Nanobody substitutions against a bacterial response regulator

Target, a bacterial response regulator (possibly a single domain of it): MAVKRKKIVLIVDNNRDIRSYLRHLLQSSFDEYDLELFTEASSDTALKTIKEKNGAIDLVFTNIERPGIDGYTFIHAVKQKYPHISIIICSGSARRGDLEEMSQDNLIVGYIRKPIKDQVFISQVRSIFDAQNLVRIGFEKRDG

Starting nanobody, numbered sequentially rather than by an antibody scheme: EVQLVESGGGLVQAGGSLRLSCVASGISIGFFRWAWYRQPPGNERDWVATILKEVATYADSVKGRFTVSRDNAKNTLYLQMNSLEPEDTATYYCWDISDDIWGQGTLVTVSS

Structure prediction before any mutation:
Amino acid sequence: MAVKRKKIVLIVDNNRDIRSYLRHLLQSSFDEYDLELFTEASSDTALKTIKEKNGAIDLVFTNIERPGIDGYTFIHAVKQKYPHISIIICSGSARRGDLEEMSQDNLIVGYIRKPIKDQVFISQVRSIFDAQNLVRIGFEKRDG
Amino acid sequence: EVQLVESGGGLVQAGGSLRLSCVASGISIGFFRWAWYRQPPGNERDWVATILKEVATYADSVKGRFTVSRDNAKNTLYLQMNSLEPEDTATYYCWDISDDIWGQGTLVTVSS
Repeated sequence: MAVKRKKIVLIVDNNRDIRSYLRHLLQSSFDEYDLELFTEASSDTALKTIKEKNGAIDLVFTNIERPGIDGYTFIHAVKQKYPHISIIICSGSARRGDLEEMSQDNLIVGYIRKPIKDQVFISQVRSIFDAQNLVRIGFEKRDG
Repeated sequence: EVQLVESGGGLVQAGGSLRLSCVASGISIGFFRWAWYRQPPGNERDWVATILKEVATYADSVKGRFTVSRDNAKNTLYLQMNSLEPEDTATYYCWDISDDIWGQGTLVTVSS
């Protein structure tokens, strides 16, 4: 009878172990949500997934350092077309100045430094979902 | 070196108010996610509130009574605590979530 809120999450990282770890952590830590999870290894496949969903994605996790289209270019492409999508960078080597600039430009809503600590990850995701739920109350009232 | 120093704790009667401060050095408080946690005597740390930019979220037990804010010019995070109850008695900590850095805490005691 209780209706869980739906959250659609995309994980973009060329490392299979990272994709698997984050999927597991999301599933085990946010069972109060109806989670729909996608994982992609590259910017190209991630952009295709976002387009197929018509931008209906609540949260994207992305690394920066990967072959092909790099994570910064990917983030810019996503936010230019889908500014409502929340993006977190998960990176082992991203420079603080670059991260701060992207936050100031409203391109990202946080970062998680690798290696990923469970409590840091969980705390950030919970904060993002809570903030989104406040905005969604207004949107749901408009659907008449 | 990043340091977080909490202050503003003390003894207050139930129904009273306090404002806690967390002064950051070595890092700008204006970016990313920051939180307040509290540790009641003999218990584990409990989440109180989290803020990113202008958006804050709160634990149910403090909603409507506590407010998080920040002053980027002073590099300081605030927790305004109103309508205090004895159950709010705890050591209060600020947390730089992204860097996983905690302050040393400030003690708040609420007497009945």

All structures here are models of the two proteins together, so contacts and binding outcomes alike are predicted, not measured.

1. The binder substitutions F31->L and R33->P, both in CDR1, together score above the starting design. Where F31 touches only target E100, L31 also reaches target S103 and Q104, and its backbone hydrogen-bonds to S103. P33 gives up the arginine's hydrogen bonds to target Q124, S127 and the V109 backbone, and only grazes that surface. Elsewhere, binder S28 gains a backbone hydrogen bond to target E100. A closer fit of CDR1 may outweigh the lost bonds, though neither substitution can be credited alone. This mutant becomes the baseline.

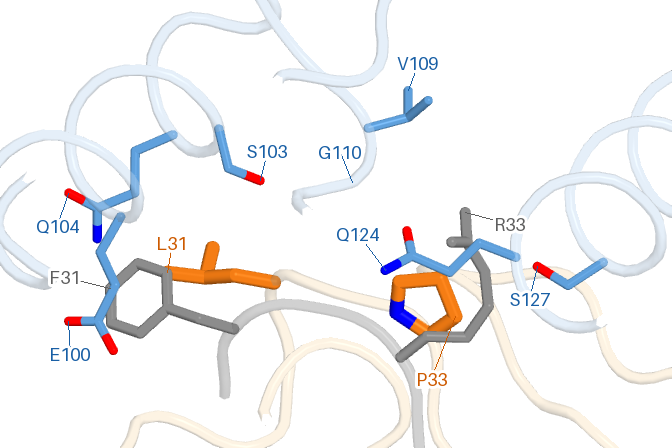
F31->L and R33->P beside target E100, S103, Q104, V109, Q124 and S127, with old side chains gray, new ones orange and target residues blue. Here and below, any dashes link polar atoms that lie close in one sampled model; the text goes by what most predictions agree on, which may be fewer bonds.

2. With I27->F and P33->M in CDR1 and D99->F in CDR3, computed binding goes down. F27 still rests on target R96, and M33 lies against target Q124, S127 and I128. F99 contacts target L99 and Y111 but cannot make the aspartate's salt bridge to R96 or hydrogen bond to Y111. Binder F32 also loses its contact with target Y111, and binder S98 its hydrogen bond to it. The added nonpolar contact apparently does not repay these losses. The baseline stays.

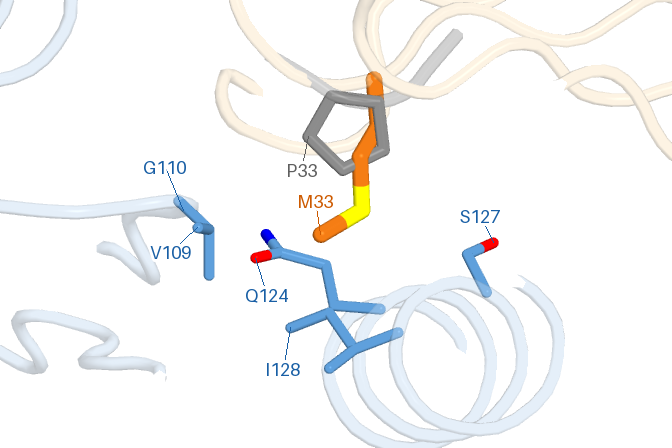
P33->M with target V109, G110, Q124, S127 and I128.

3. K53->R, in CDR2, scores about level with the baseline. Arginine keeps the hydrogen bond to the target S103 backbone and adds bonds to target N106 and the I108 backbone. Meanwhile, binder S28 and L31 lose their backbone hydrogen bonds to target E100 and S103, so gains in one loop may cancel losses in another. The substitution is not kept.

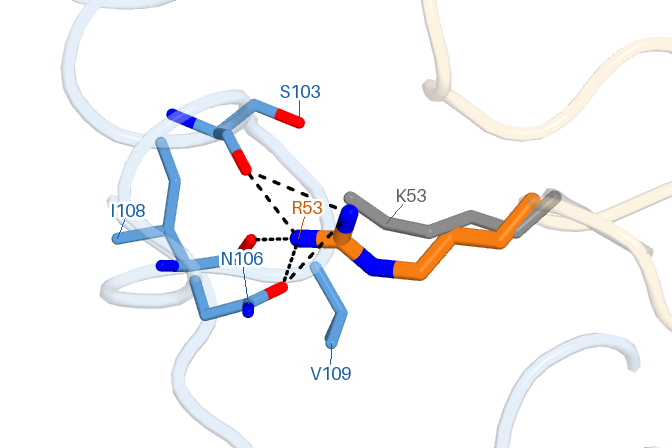
K53->R with target S103, N106, I108 and V109.

4. S28->T, in CDR1, is predicted to boost binding. The backbone hydrogen bond to E100, on a target helix, persists, and the threonine side chain adds its own bond to that glutamate. Serine also has a hydroxyl, so threonine's branching may help by holding that group in a useful orientation. T28 joins L31 and P33 in the baseline.

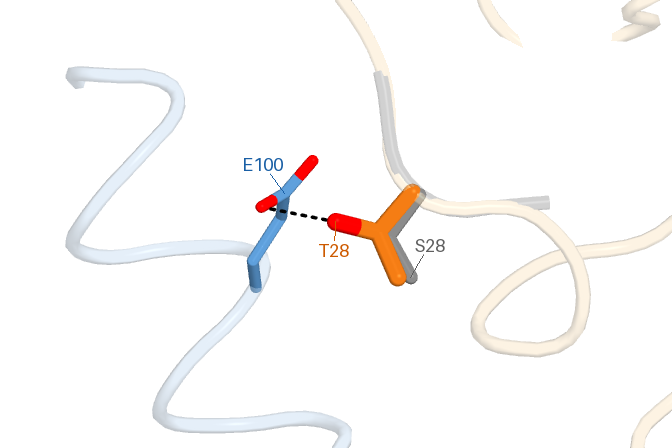
S28->T next to target E100.

5. The CDR1 mutant I27->D is far less likely to bind, by the model. Like isoleucine, aspartate lies against target R96, and it adds a salt bridge, while binder P33 loses contact with target S127. These contacts do not explain so large a drop. One possibility is that stripping water from a carboxylate here costs more than the ion pair returns. I27 stays.

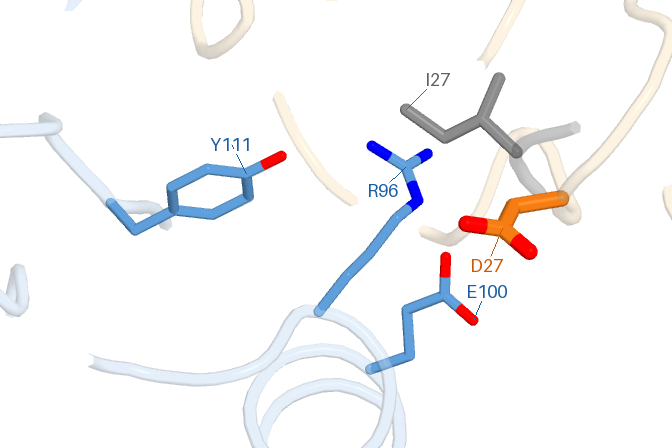
I27->D with target R96, E100 and Y111.

6. S98->Y, in CDR3, scores far below the baseline. The serine sits against target Y111 and hydrogen-bonds to its backbone and to target Q124. With tyrosine, the model finds no reliable placement for the binder, so there are no new contacts to read. The ring is probably too large for this spot between a target strand and helix. S98 is retained.

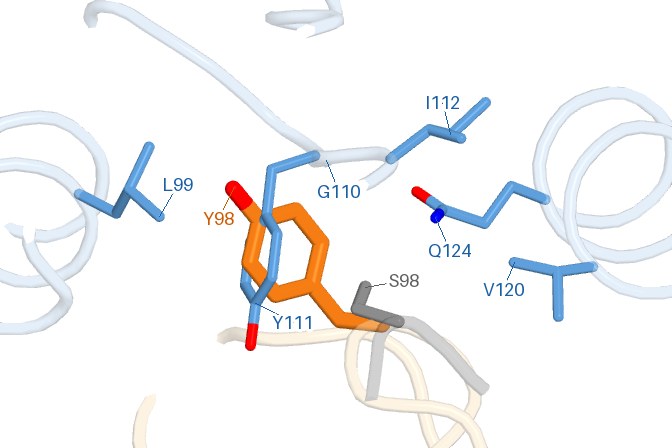
S98->Y laid onto the baseline pose, with target L99, G110, Y111, I112, V120 and Q124.

7. D100->E, in CDR3, sends computed binding sharply down. Glutamate keeps both the salt bridge to target K117 and the contact with target V120, and also lies against K117. The contacts therefore offer no clear cause, but the same charge on a longer side chain is evidently not enough. The baseline keeps D100.

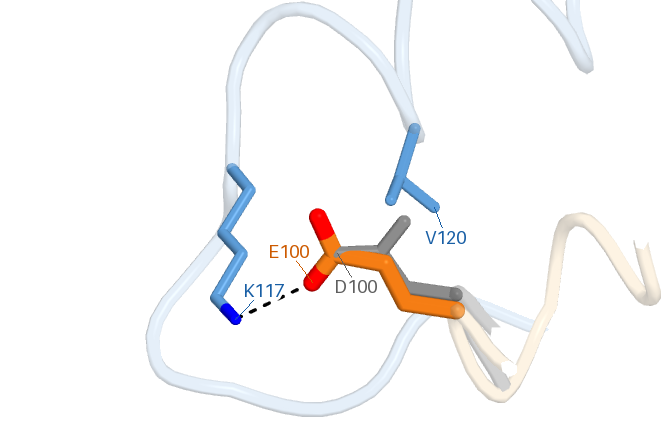
D100->E beside target K117 and V120.

8. D99->Q is predicted to diminish binding. In the current baseline, this CDR3 aspartate forms salt bridges with target R96 and R113 and hydrogen-bonds to target Y111. Neutral glutamine only brushes R96 and Y111, and a new backbone hydrogen bond from binder G26 to target R96 does not make up the difference. In line with mutant 2, this suggests that the basic patch favors a negative charge. D99 remains.

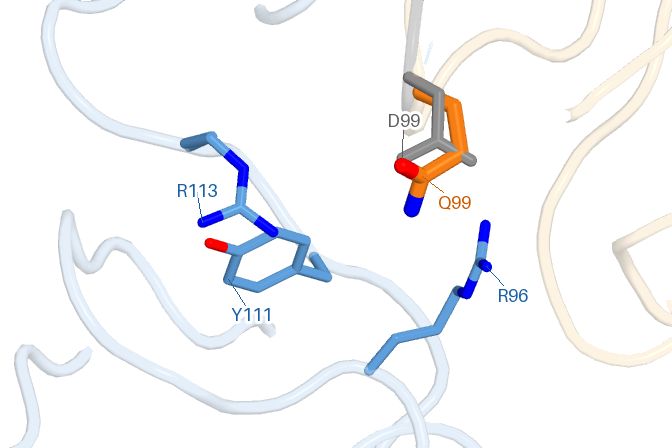
D99->Q among target R96, Y111 and R113.

9. With S98->T, the nanobody is much less likely to bind, by the model. Threonine still touches target Y111, but the hydrogen bonds to the Y111 backbone and target Q124 are gone. The extra methyl group probably keeps the hydroxyl from its partners, which, like the tyrosine result, points to a tight space. The baseline is unchanged.

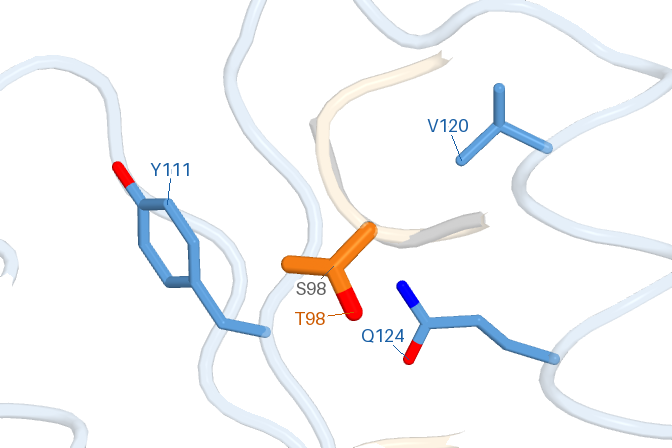
S98->T with target Y111, V120 and Q124.

10. L52->V in CDR2, combined with I97->V and S98->E in CDR3, scores far below the baseline. The model cannot settle on a bound arrangement. The valines shorten side chains that contact the target, L52 at target I128 and I97 at target V120, S123 and Q124, while glutamate brings length and charge to the serine's site. Mutants 6 and 9 make position 98 a likely culprit, but the effects are not separated. None is kept.

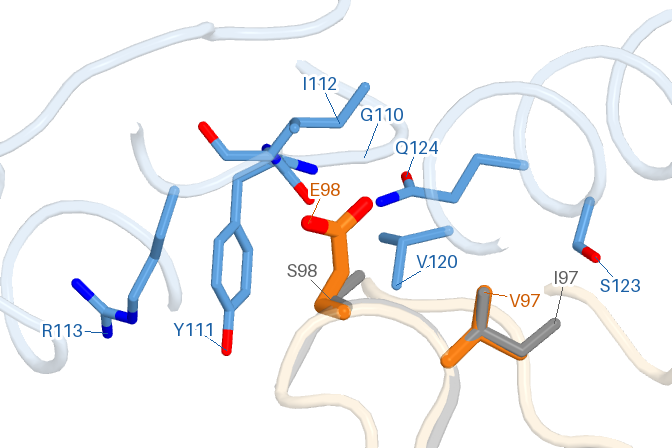
I97->V and S98->E laid onto the baseline pose, near target Y111, R113, V120, S123 and Q124.

11. Under I27->L, L52->F and S98->T, one in each CDR, computed binding goes down steeply. No dependable complex emerges, so it is unclear whether L27 could preserve the contact with target R96, or F52 that with target I128. S98->T causes a large drop by itself, which leaves the other two substitutions unjudged. The baseline holds.

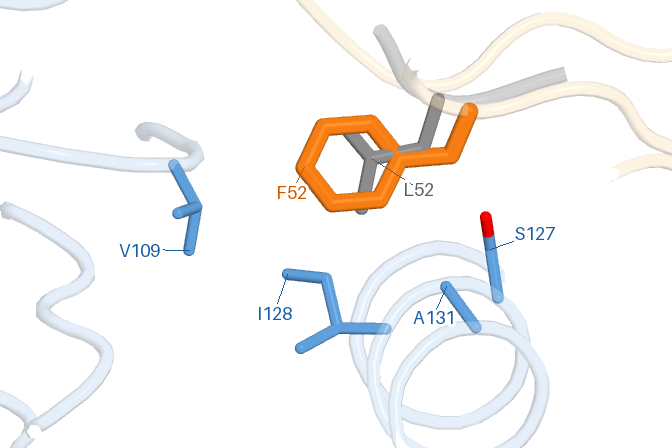
L52->F with target V109, S127, I128 and A131.

12. The mutant with W34->M in CDR1 and K53->R and V55->I in CDR2 is more likely to bind, by the model. R53 keeps the lysine's hydrogen bonds to target S103 and adds others to target N106 and the I108 backbone, this time with the CDR1 backbone bonds intact. I55 covers target A131 and L134, as valine does, and position 34 has no consistent target contact before or after. Binder G26 gains a backbone hydrogen bond to target R96. Since K53->R alone is neutral on an earlier baseline, the gain may come from the other substitutions or from the combination. All three enter the baseline.

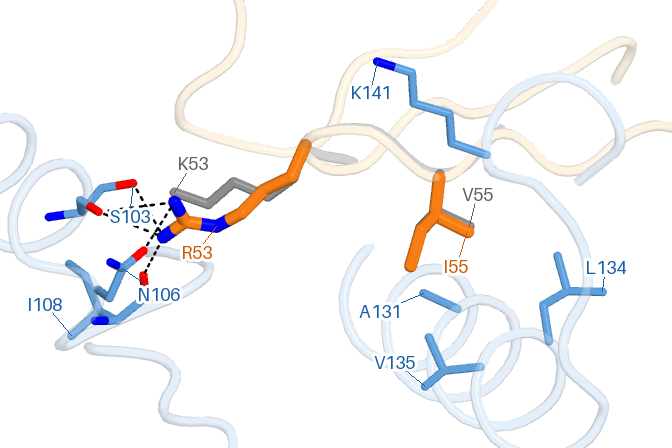
K53->R and V55->I with target S103, N106, I108, A131 and L134.

13. F32->L in CDR1 with S98->N in CDR3 is predicted to diminish binding greatly. In the baseline, the F32 ring spans target L99, E100 and S103 on a helix and the stretch from I108 to Y111. The mutant's placement is too uncertain to yield contacts. Leucine may underfill that broad site, and asparagine may crowd position 98, but their shares of the loss are unknown. Both are dropped.

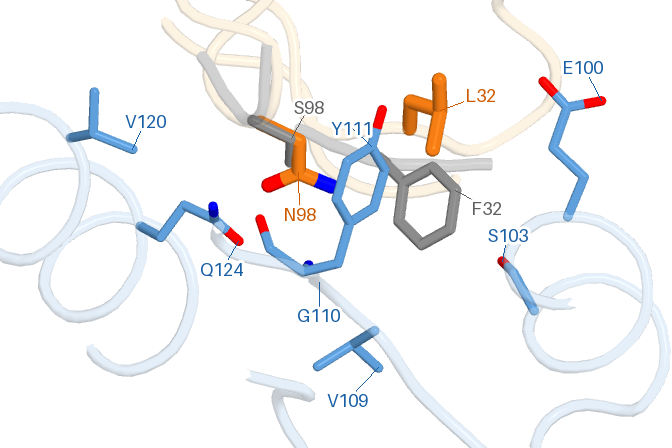
F32->L and S98->N laid onto the baseline pose, with target E100, S103, V109, G110, Y111 and Q124.

14. I97->P, in CDR3, scores far below the baseline. Isoleucine lies along the target helix at V120, S123 and Q124, whereas proline hardly reaches these residues. Binder T57 also loses contact with target L134. Beyond the lost packing, proline removes a backbone NH and may distort the loop next to binder S98. I97 stays.

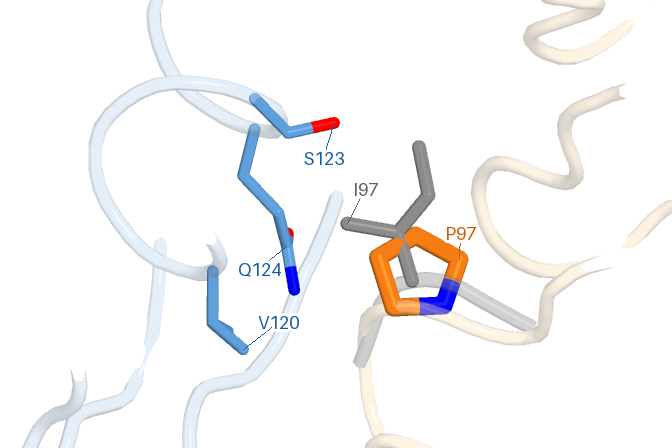
I97->P facing target V120, S123 and Q124.

15. L31->W in CDR1 with I97->T in CDR3 leaves computed binding about the same. W31 keeps the contacts with target S103 and Q104 but not E100. T97 trades the isoleucine's packing for a hydrogen bond to target Q124. Elsewhere, binder D96 gains a salt bridge to target R96, while binder D99 lets go of target Y111. These exchanges may balance out, and neither substitution is carried forward.

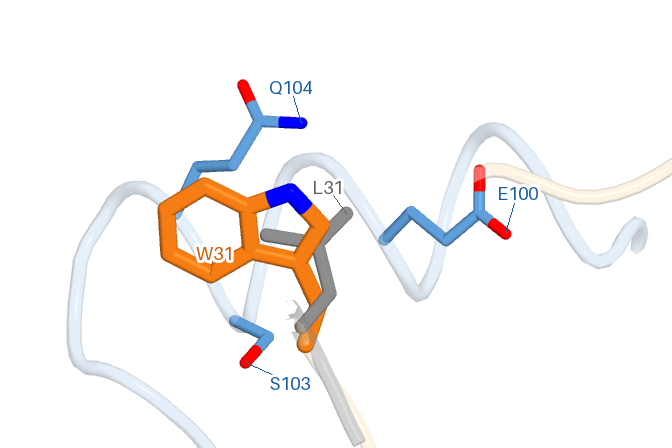
L31->W beside target E100, S103 and Q104.

The best design is mutant 12, which scores far above the starting nanobody and carries S28->T, F31->L, R33->P, W34->M, K53->R and V55->I.

Final sequence: EVQLVESGGGLVQAGGSLRLSCVASGITIGLFPMAWYRQPPGNERDWVATILREIATYADSVKGRFTVSRDNAKNTLYLQMNSLEPEDTATYYCWDISDDIWGQGTLVTVSS

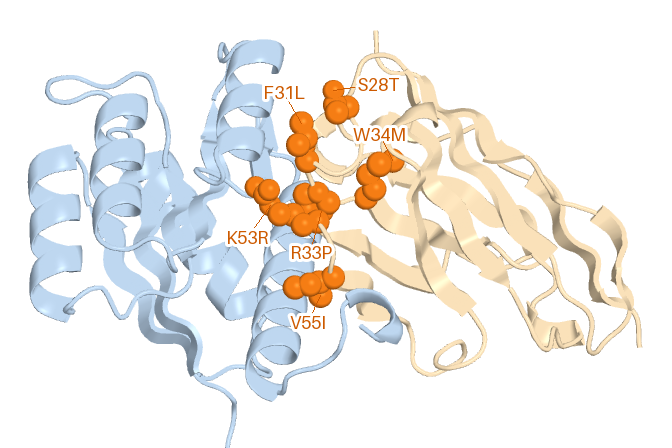
The whole final complex, with the target pale blue, the binder pale orange and the side chains that differ from the start as orange spheres.

Against this target, the predictions favor a CDR1 that follows the target helix from R96 to Q104, using nonpolar I27, hydrogen-bonding T28, L31 and the broad aromatic contact of F32. In CDR2, the favored design offers the hydrogen-bond donors of R53 to target S103, N106 and I108, and aliphatic L52 and I55 to target I128, A131 and L134. In CDR3, it packs W95 and I97 against the target helix around V120 and S123, fits the small hydroxyl side chain of S98 between target Y111 and Q124, and pairs the short acids D99 and D100 with target R96 and K117.

The predictions argue against anything larger than serine at binder position 98, an uncharged residue at 99, glutamate at 100, proline at 97 and aspartate at 27. They also caution that an added salt bridge or a conservative substitution can still come with a large loss in computed binding.